# Designing a minibinder against a response regulator receiver domain

The target is a response regulator receiver domain-containing protein from Pseudomonadota.

Target sequence: MPMDASPNHVARLTGKRVLVVEDEALVSMLIEDELRDAGAEVVGPAISVDDALRLVETAATAGGISAAVLDINLDGQHVAPVADQLAALNVPFLFATGYGANYDVGGHGAVPVVQKPFDLEQLVATVEALACASTRR

Starting binder sequence: PPLSPEEIERIRYKARLLRMLIERRARRYRRENGLSASEFDYREYIRRYFNSEEFQEYLERIKERSSRNPDSRIFIEAFEEFRDRFERLQ

Backbone model:
């Protein structure tokens, strides 16, 4: 049974600005392409924790961020500081991972996780759920 | 020295990601031009993609990260070897 790609699902992220934090260029480009196909504006991509922190600060004054996709494994460094900053700003986010191993998510255990290489529909659906919930507040 | 099984698997993962990216962009290009799958030469699109500015930007991003990520360095070396063979087979 193919995934439902009816017109009611096209442009599901129109008007949304989505931050992507991912240091693997191929993964980043796949995520960016899928988000843009869904109508989103992509913020970033950020390739390091420091770059992501700067982008979050900058974007807060330039229209904000509707949701974020955070790769847990940025060259062996944890993305928790970025997650902490996003949480402080009430920006919803999900974690992306390429491995089945346990992860230190820095107290963000309730945050959705999407595995790589992605079910890209799952990625868009998760981002949509996060972004639509946050805009009501 | 020979690559470890772990290094080989990480390179295979990157190659799979590259295939996914190119195939998705080819399908997008096909749809934007109103072509059916049978009308569109995916093989020719992929050949041209390896020589595109878009792909060169990808390689530059990987090269900038290669000193921090040994998988990126190994992948670049393997890809350049593959590209050279692919172009000779054309």
């Amino acid at each position: 049974m193919p995934m439902d790609a009816s017109p009611n699902h096209v442009a599901r992220l129109t008007g949304k600005r989505v931050l992507v934090v991912e240091d693997e260029a191929l993964v980043s480009m796949l995520i960016e392409d899928e988000l843009r196909d869904a109508g989103a504006e992509v913020v970033g991509p950020a390739i390091s924790v420091d770059d992501a922190l700067r982008l979050v600060e900058t974007a807060a004054t330039a229209g904000g961020i509707s949701a974020a996709v955070l790769d847990i494994n940025l060259d062996g460094q944890h993305v928790a500081p970025v997650a902490d900053q996003l949480a402080a700003l009430n920006v919803p986010f999900l974690f992306a991972t390429g491995y089945g191993a346990n992860y230190d998510v820095g107290g963000h255990g309730a945050v959705p996780v999407v595995q790589k290489p992605f079910d890209l529909e799952q990625l868009v659906a998760t981002v949509e759920a996060l972004a639509c919930a946050s805009t009501r507040r | 020295p020979p690559l470890s099984p772990e290094e080989i698997e990480r390179i295979r993962y990157k190659a799979r990601l590259l295939r996914m990216l190119i195939e998705r962009r080819a399908r997008r290009y096909r749809r934007e031009n109103g072509l059916s799958a049978s009308e569109f030469d995916y093989r020719e699109y992929i050949r041209r993609y390896f020589n595109s500015e878009e792909f060169q930007e990808y390689l530059e991003r990987i090269k900038e990260r290669s000193s921090r990520n040994p998988d990126s360095r190994i992948f670049i070396e393997a890809f350049e070897e593959f590209r050279d063979r692919f172009e000779r087979l054309q």

All structures and binding effects here come from computation, not measurement.

## The binder's first helix

Is K14L+E87D likely to make the binder stickier toward the target?

Result: Yes, it is predicted to be much stickier, and it becomes the working design. In helix 1, K14 forms a salt bridge with target E24, whereas L14 rests against target L26. The binder shifts, and its R10 takes over the bridge. This may add a hydrophobic contact without sacrificing a charge pair. Position 87 in helix 4 has no lasting contact before or after, though the changes are not tested separately.

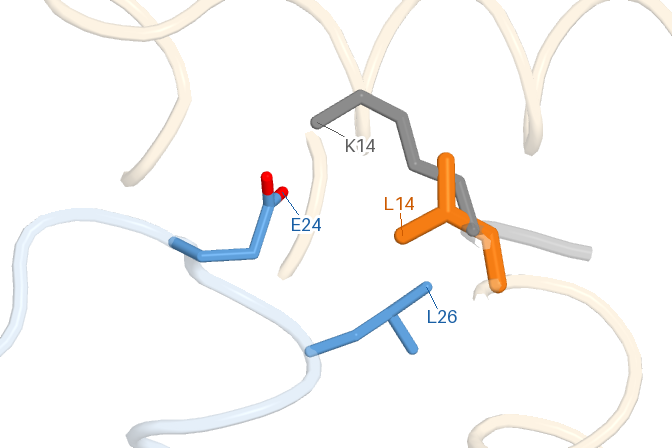
K14L beside target E24 and L26, with the old side chain gray, the new one orange and target residues blue. Throughout, dashed lines are the polar contacts of just the one model drawn; the text follows the consensus of the predictions, so the two can differ.

Does L17F+R61S help or hurt?

Result: It hurts predicted binding badly. In the working design, L17 touches target L26, and R61 in helix 3 touches target M29. The variant cannot be placed reliably on the target, so crowding by the phenyl ring and loss of the long arginine are only possible explanations.

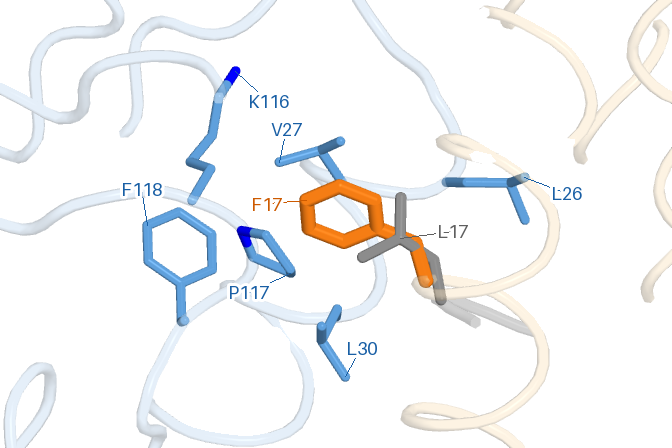
L17F among target L26, V27, L30 and P117.

For R16V+N69K, in which direction does binding move, if at all?

Result: Sharply downward, in the prediction. Binder R16 lies against target P117, while N69, in the loop after helix 3, touches target D23 and hydrogen-bonds to E24. No dependable binding arrangement emerges for the variant, leaving the cause open.

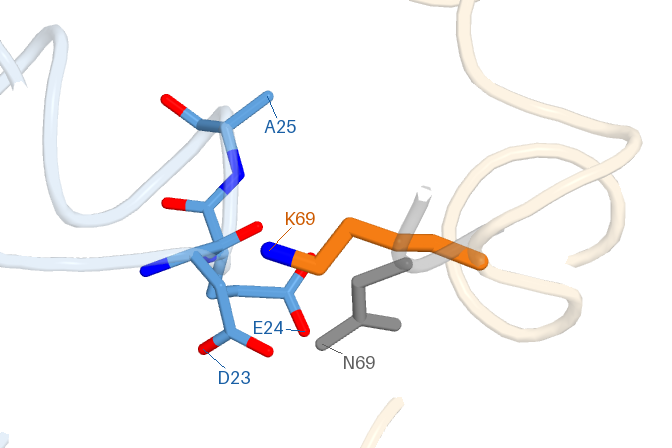
N69K near target D23, E24 and A25, with the variant laid onto the earlier design's pose.

Is L17V+R24K an upgrade or a downgrade for binding?

Result: A predicted upgrade, and both changes join the working design. L17 reaches only target L26, but the smaller V17 meets L26, V27 and L30. Binder K24 keeps arginine's salt bridges to target D33, E34 and D37, gives up a hydrogen bond to the D33 backbone, and adds packing against L30 and L120. The slimmer pair may let helix 1 settle more snugly on the hydrophobic surface.

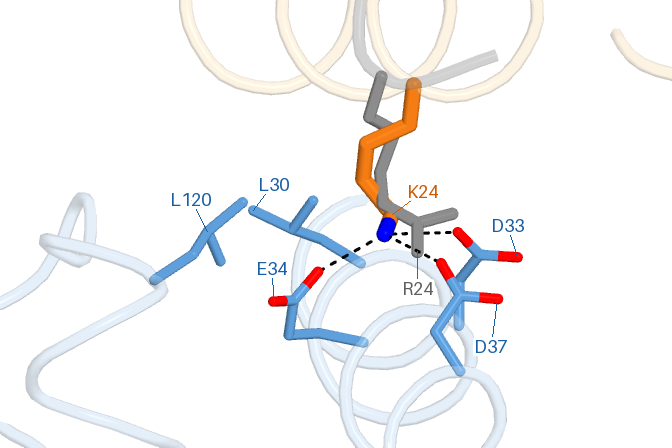
R24K with target L30, D33, E34, D37 and L120.

Would R16L+V17Q bind any differently from the working design?

Result: Yes, it is expected to bind far more weakly. The changes replace R16, which touches target P117, and V17, which sits among target L26, V27 and L30. A polar glutamine plausibly suits that oily patch poorly, but there is no trustworthy model of the complex to confirm it.

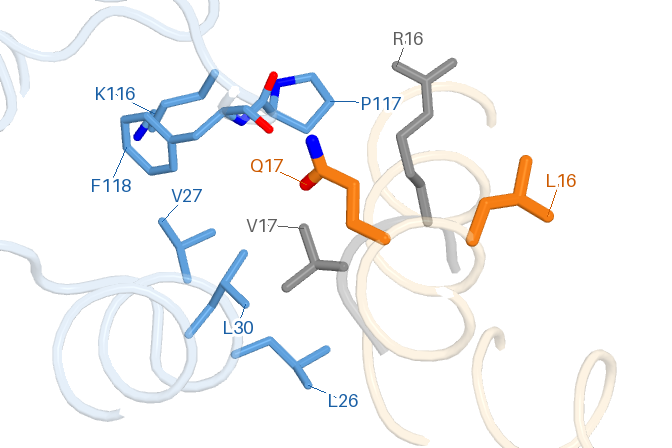
V17Q and R16L near target L26, V27, L30 and P117, with the variant overlaid on the earlier design's pose.

## The target's acidic patches and their neighbours

Does R28N+N69D gain or lose affinity compared with the working design?

Result: It loses a great deal of predicted affinity. In helix 1, R28 forms salt bridges with target D33 and D37, whereas N28 only hydrogen-bonds to D37. Binder N69 hydrogen-bonds to target D23, and D69 loses that contact. Both changes make the binder more negative, which probably suits these acidic patches badly.

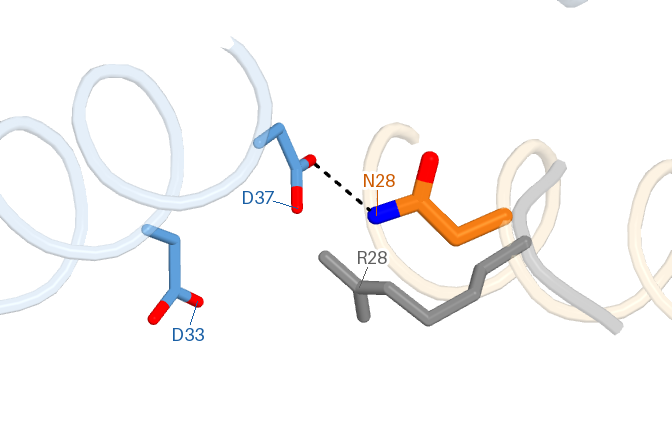
R28N opposite target D33 and D37.

Is L14V+Y58F likely to make the binder stickier?

Result: No, it is predicted to be much less sticky. L14 lies against target E24 and L26, while the shorter V14 only grazes L26. Binder position 58 in helix 3 touches target M29 with either ring. Lost reach at position 14 is a plausible cause, though the missing tyrosine hydroxyl could also matter.

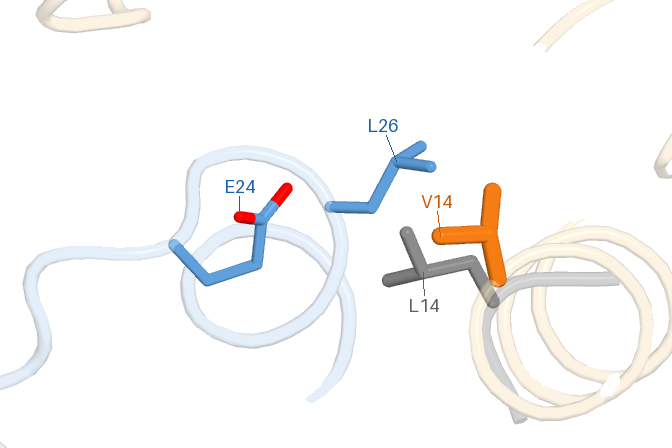
L14V next to target E24 and L26.

Does K24R+S72D help or hurt?

Result: It hurts computed binding severely. R24 keeps the salt bridges but lacks lysine's packing against target L30 and L120. Binder S72 in helix 4 hydrogen-bonds to target E24 and the L26 backbone. D72 loses these bonds and brings a negative charge close to target E24, so repulsion may compound the poorer packing.

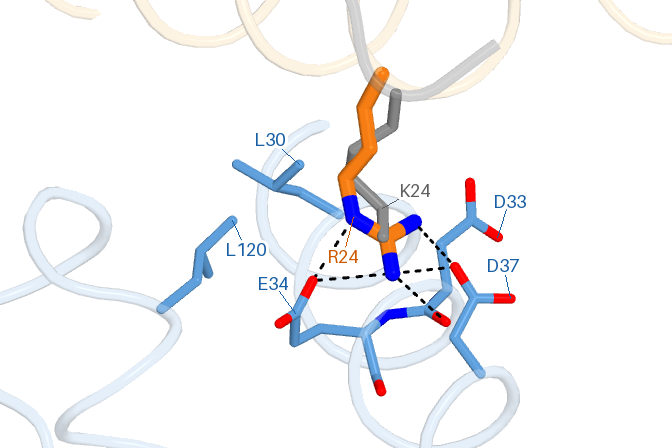
K24R with target L30, D33, E34, D37 and L120.

Which way, if any, does Y13W+N69K move binding?

Result: Downward: modelled binding deteriorates greatly. In helix 1, W13 touches target V27, K116 and P117 just as Y13 does, and binder K69 swaps a hydrogen bond to target D23 for a salt bridge. However, binder S72 loses its backbone hydrogen bond to target E24 and its hold on L26. The larger side chains may disturb this nearby fit.

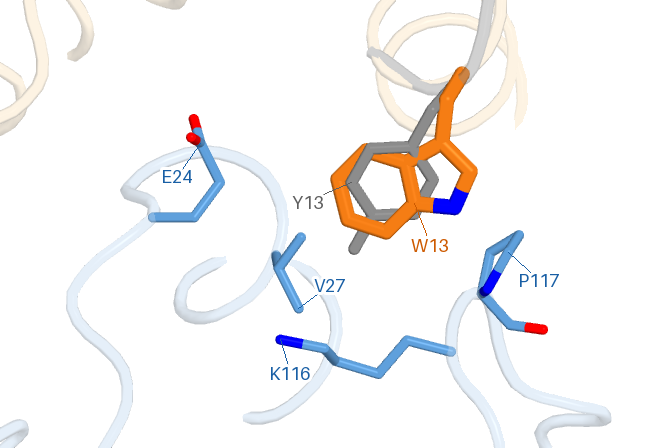
Y13W beside target E24, V27, K116 and P117.

## The target's helical face and its edges

For binding, is Y58F+R65F an upgrade or a downgrade?

Result: A large predicted downgrade. Y58 and R65 in helix 3 both touch target M29, and R65 also hydrogen-bonds to target S28 and pairs with E32. Phenylalanine cannot supply those polar interactions, which may explain the loss, although the variant's placement is too uncertain to tell.

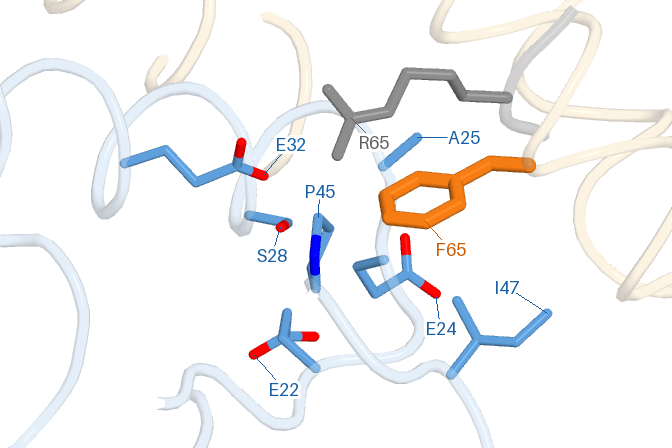
R65F near target A25, S28, E32 and I47.

Would L21A+K24I leave the binder binding any differently?

Result: No, predicted binding is essentially the same, and the working design is kept. In helix 1, L21 presses against target L30, which A21 only brushes. Binder I24 still contacts target D33, E34 and L120 but cannot form salt bridges. New bridges may compensate, from binder R27 to target E34 and D37 and from binder R31 to target D37.

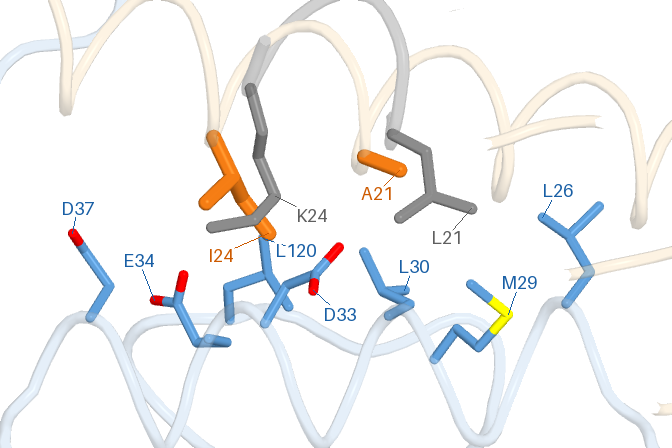
K24I and L21A facing target L30, D33, E34, D37 and L120.

Does Y13V+L18I gain or lose affinity?

Result: It loses affinity by a wide computed margin. Y13 spreads across target V27, K116 and P117, whereas V13 merely skims target Y99, K116 and P117. Binder position 18 in helix 1 meets target L26 either way. Losing the broad ring may be the cost, and binder R68, N69 and S72 also shed contacts.

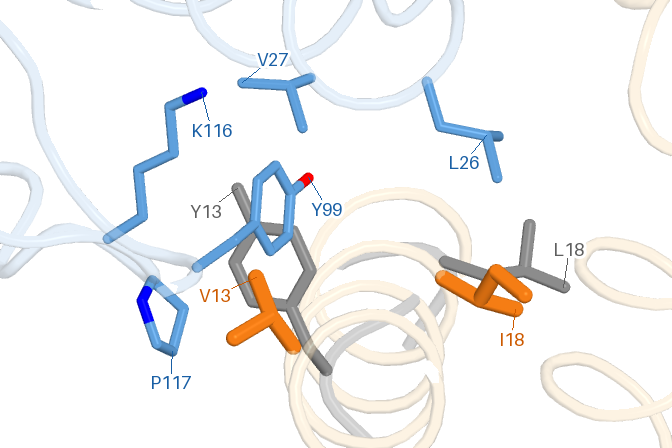
Y13V and L18I with target L26, V27, Y99, K116 and P117.

Is I62A+S72D likely to make the binder stickier?

Result: No, it is expected to be far less sticky. I62 in helix 3 covers target L26 and M29, and binder S72 hydrogen-bonds to target E24 and L26. Neither replacement holds a contact, and the binder shifts. Lost packing and lost hydrogen bonds could both contribute.

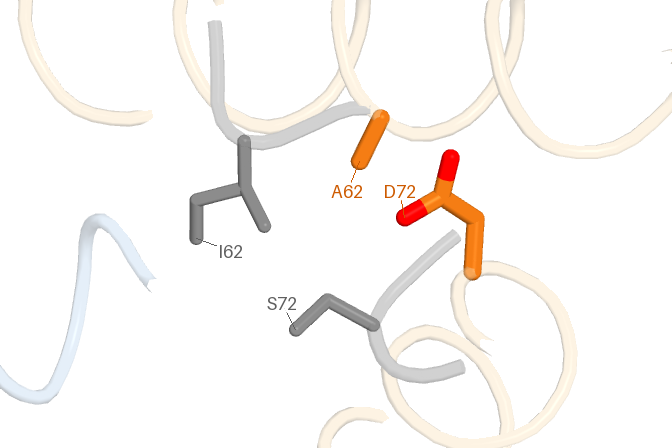
S72D and I62A, with the old binder laid onto the new pose and no target residue near enough to draw.

Does Y13L+M20W help or hurt?

Result: It hurts greatly in the prediction. Y13 contacts target V27, K116 and P117, and M20, farther along helix 1, fits against target L30 and L120. Leucine may cover too little, or tryptophan may be too bulky, but no convincing complex is available to distinguish these ideas.

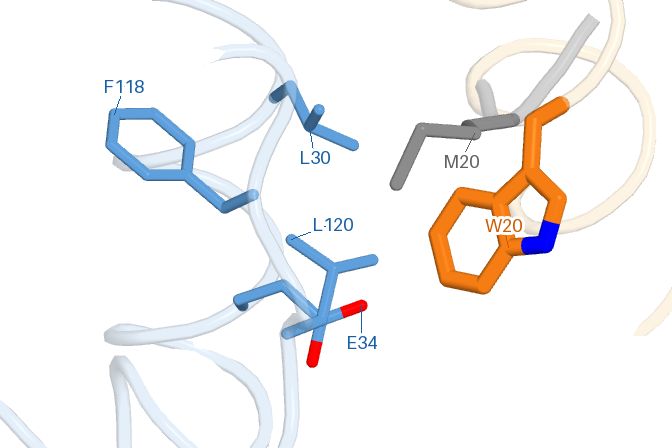
M20W beside target L30, E34, F118 and L120.

For R10I+I62Y, what is the direction of any change in binding?

Result: Downward: predicted binding deteriorates. I10 in helix 1 loses R10's salt bridge to target E24 and finds no stable substitute. Binder Y62 leaves target M29, keeps L26, and adds contact with A25 and a hydrogen bond to E24. Binder L14 also slips off target L26, and the gains apparently do not cover the losses.

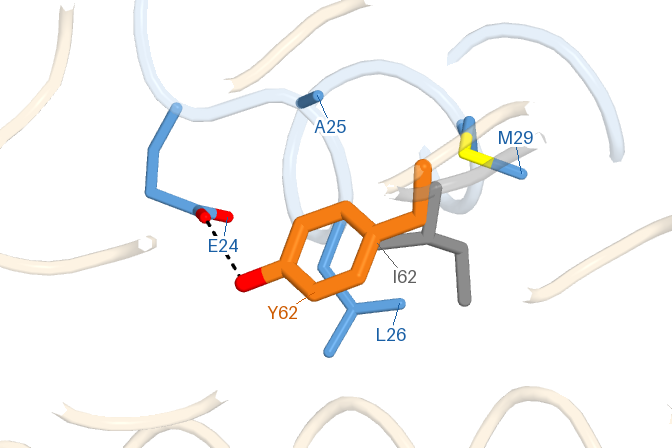
I62Y among target E24, A25, L26 and M29.

Is L21M+S72N an upgrade or a downgrade?

Result: A steep downgrade in computed binding. M21 touches target L30 as leucine does, but binder N72 keeps none of serine's contacts with target E24 and L26. Binder K24 and R28 also lose their bridges to target D33. Asparagine may be too large for serine's niche, though that change is not isolated.

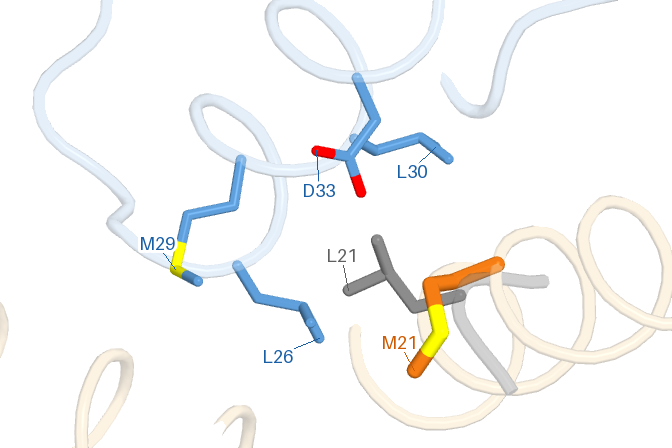
L21M near target L26, M29, L30 and D33.

Would R16F+R65H bind any differently from the working design?

Result: Yes, far more weakly, according to the prediction. R16 leans on target P117, and binder R65 reaches target S28, M29 and E32. Histidine is shorter and mostly uncharged, so it may fail to pair with target E32. With the variant's position unresolved, neither change can be singled out.

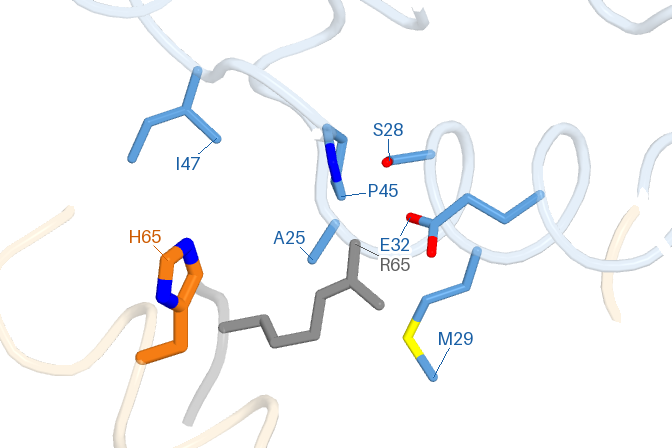
R65H near target S28, M29 and E32, with the variant superimposed on the earlier design's pose.

## The whole interface

The best design carries K14L+L17V+R24K+E87D and is predicted to bind far better than the starting binder.

Final binder sequence: PPLSPEEIERIRYLARVLRMLIEKRARRYRRENGLSASEFDYREYIRRYFNSEEFQEYLERIKERSSRNPDSRIFIEAFEEFRDRFDRLQ

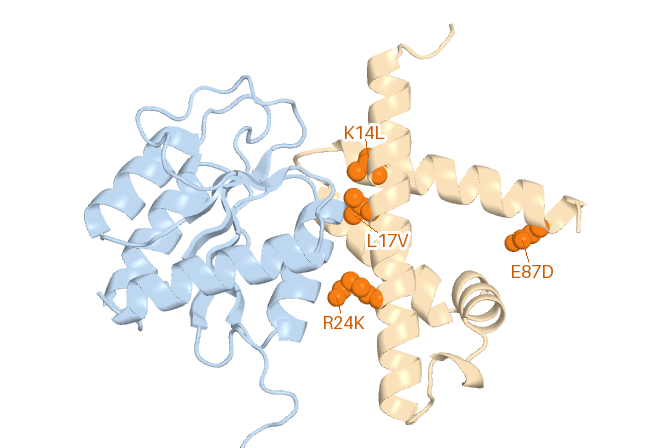
The final complex, with the target pale blue, the binder pale orange and side chains that differ from the start as orange spheres.

The predictions favor a closely fitted hydrophobic surface over target L26, V27, M29 and L30. The binder supplies it with leucine at 14, compact valine at 17, and L18, M20, Y58 and I62, while Y13 and R16 extend the contact to target P117.

Around that core, they favor positive charge facing the target's acids: binder R10 at target E24, binder R65 at target E32, and binder K24 and R28 at the target's D33, E34 and D37 cluster. Binder positions 21 and 24 show some latitude, accepting alanine and isoleucine together as nearby arginines take up the salt bridges. Near target D23 and E24, the preference is for small, neutral hydrogen-bonding residues, binder N69 and S72.

Variants fare poorly in the predictions when they put an acid at binder position 69 or 72, shrink 13, 14 or 62, place a bulky or polar residue at 17, enlarge 20 or 72, or replace the arginines at 10, 16, 28 or 65. Adding positive charge is no guarantee, since both variants containing N69K also fall far behind. Because every variant pairs two changes, these preferences for single positions remain inferences.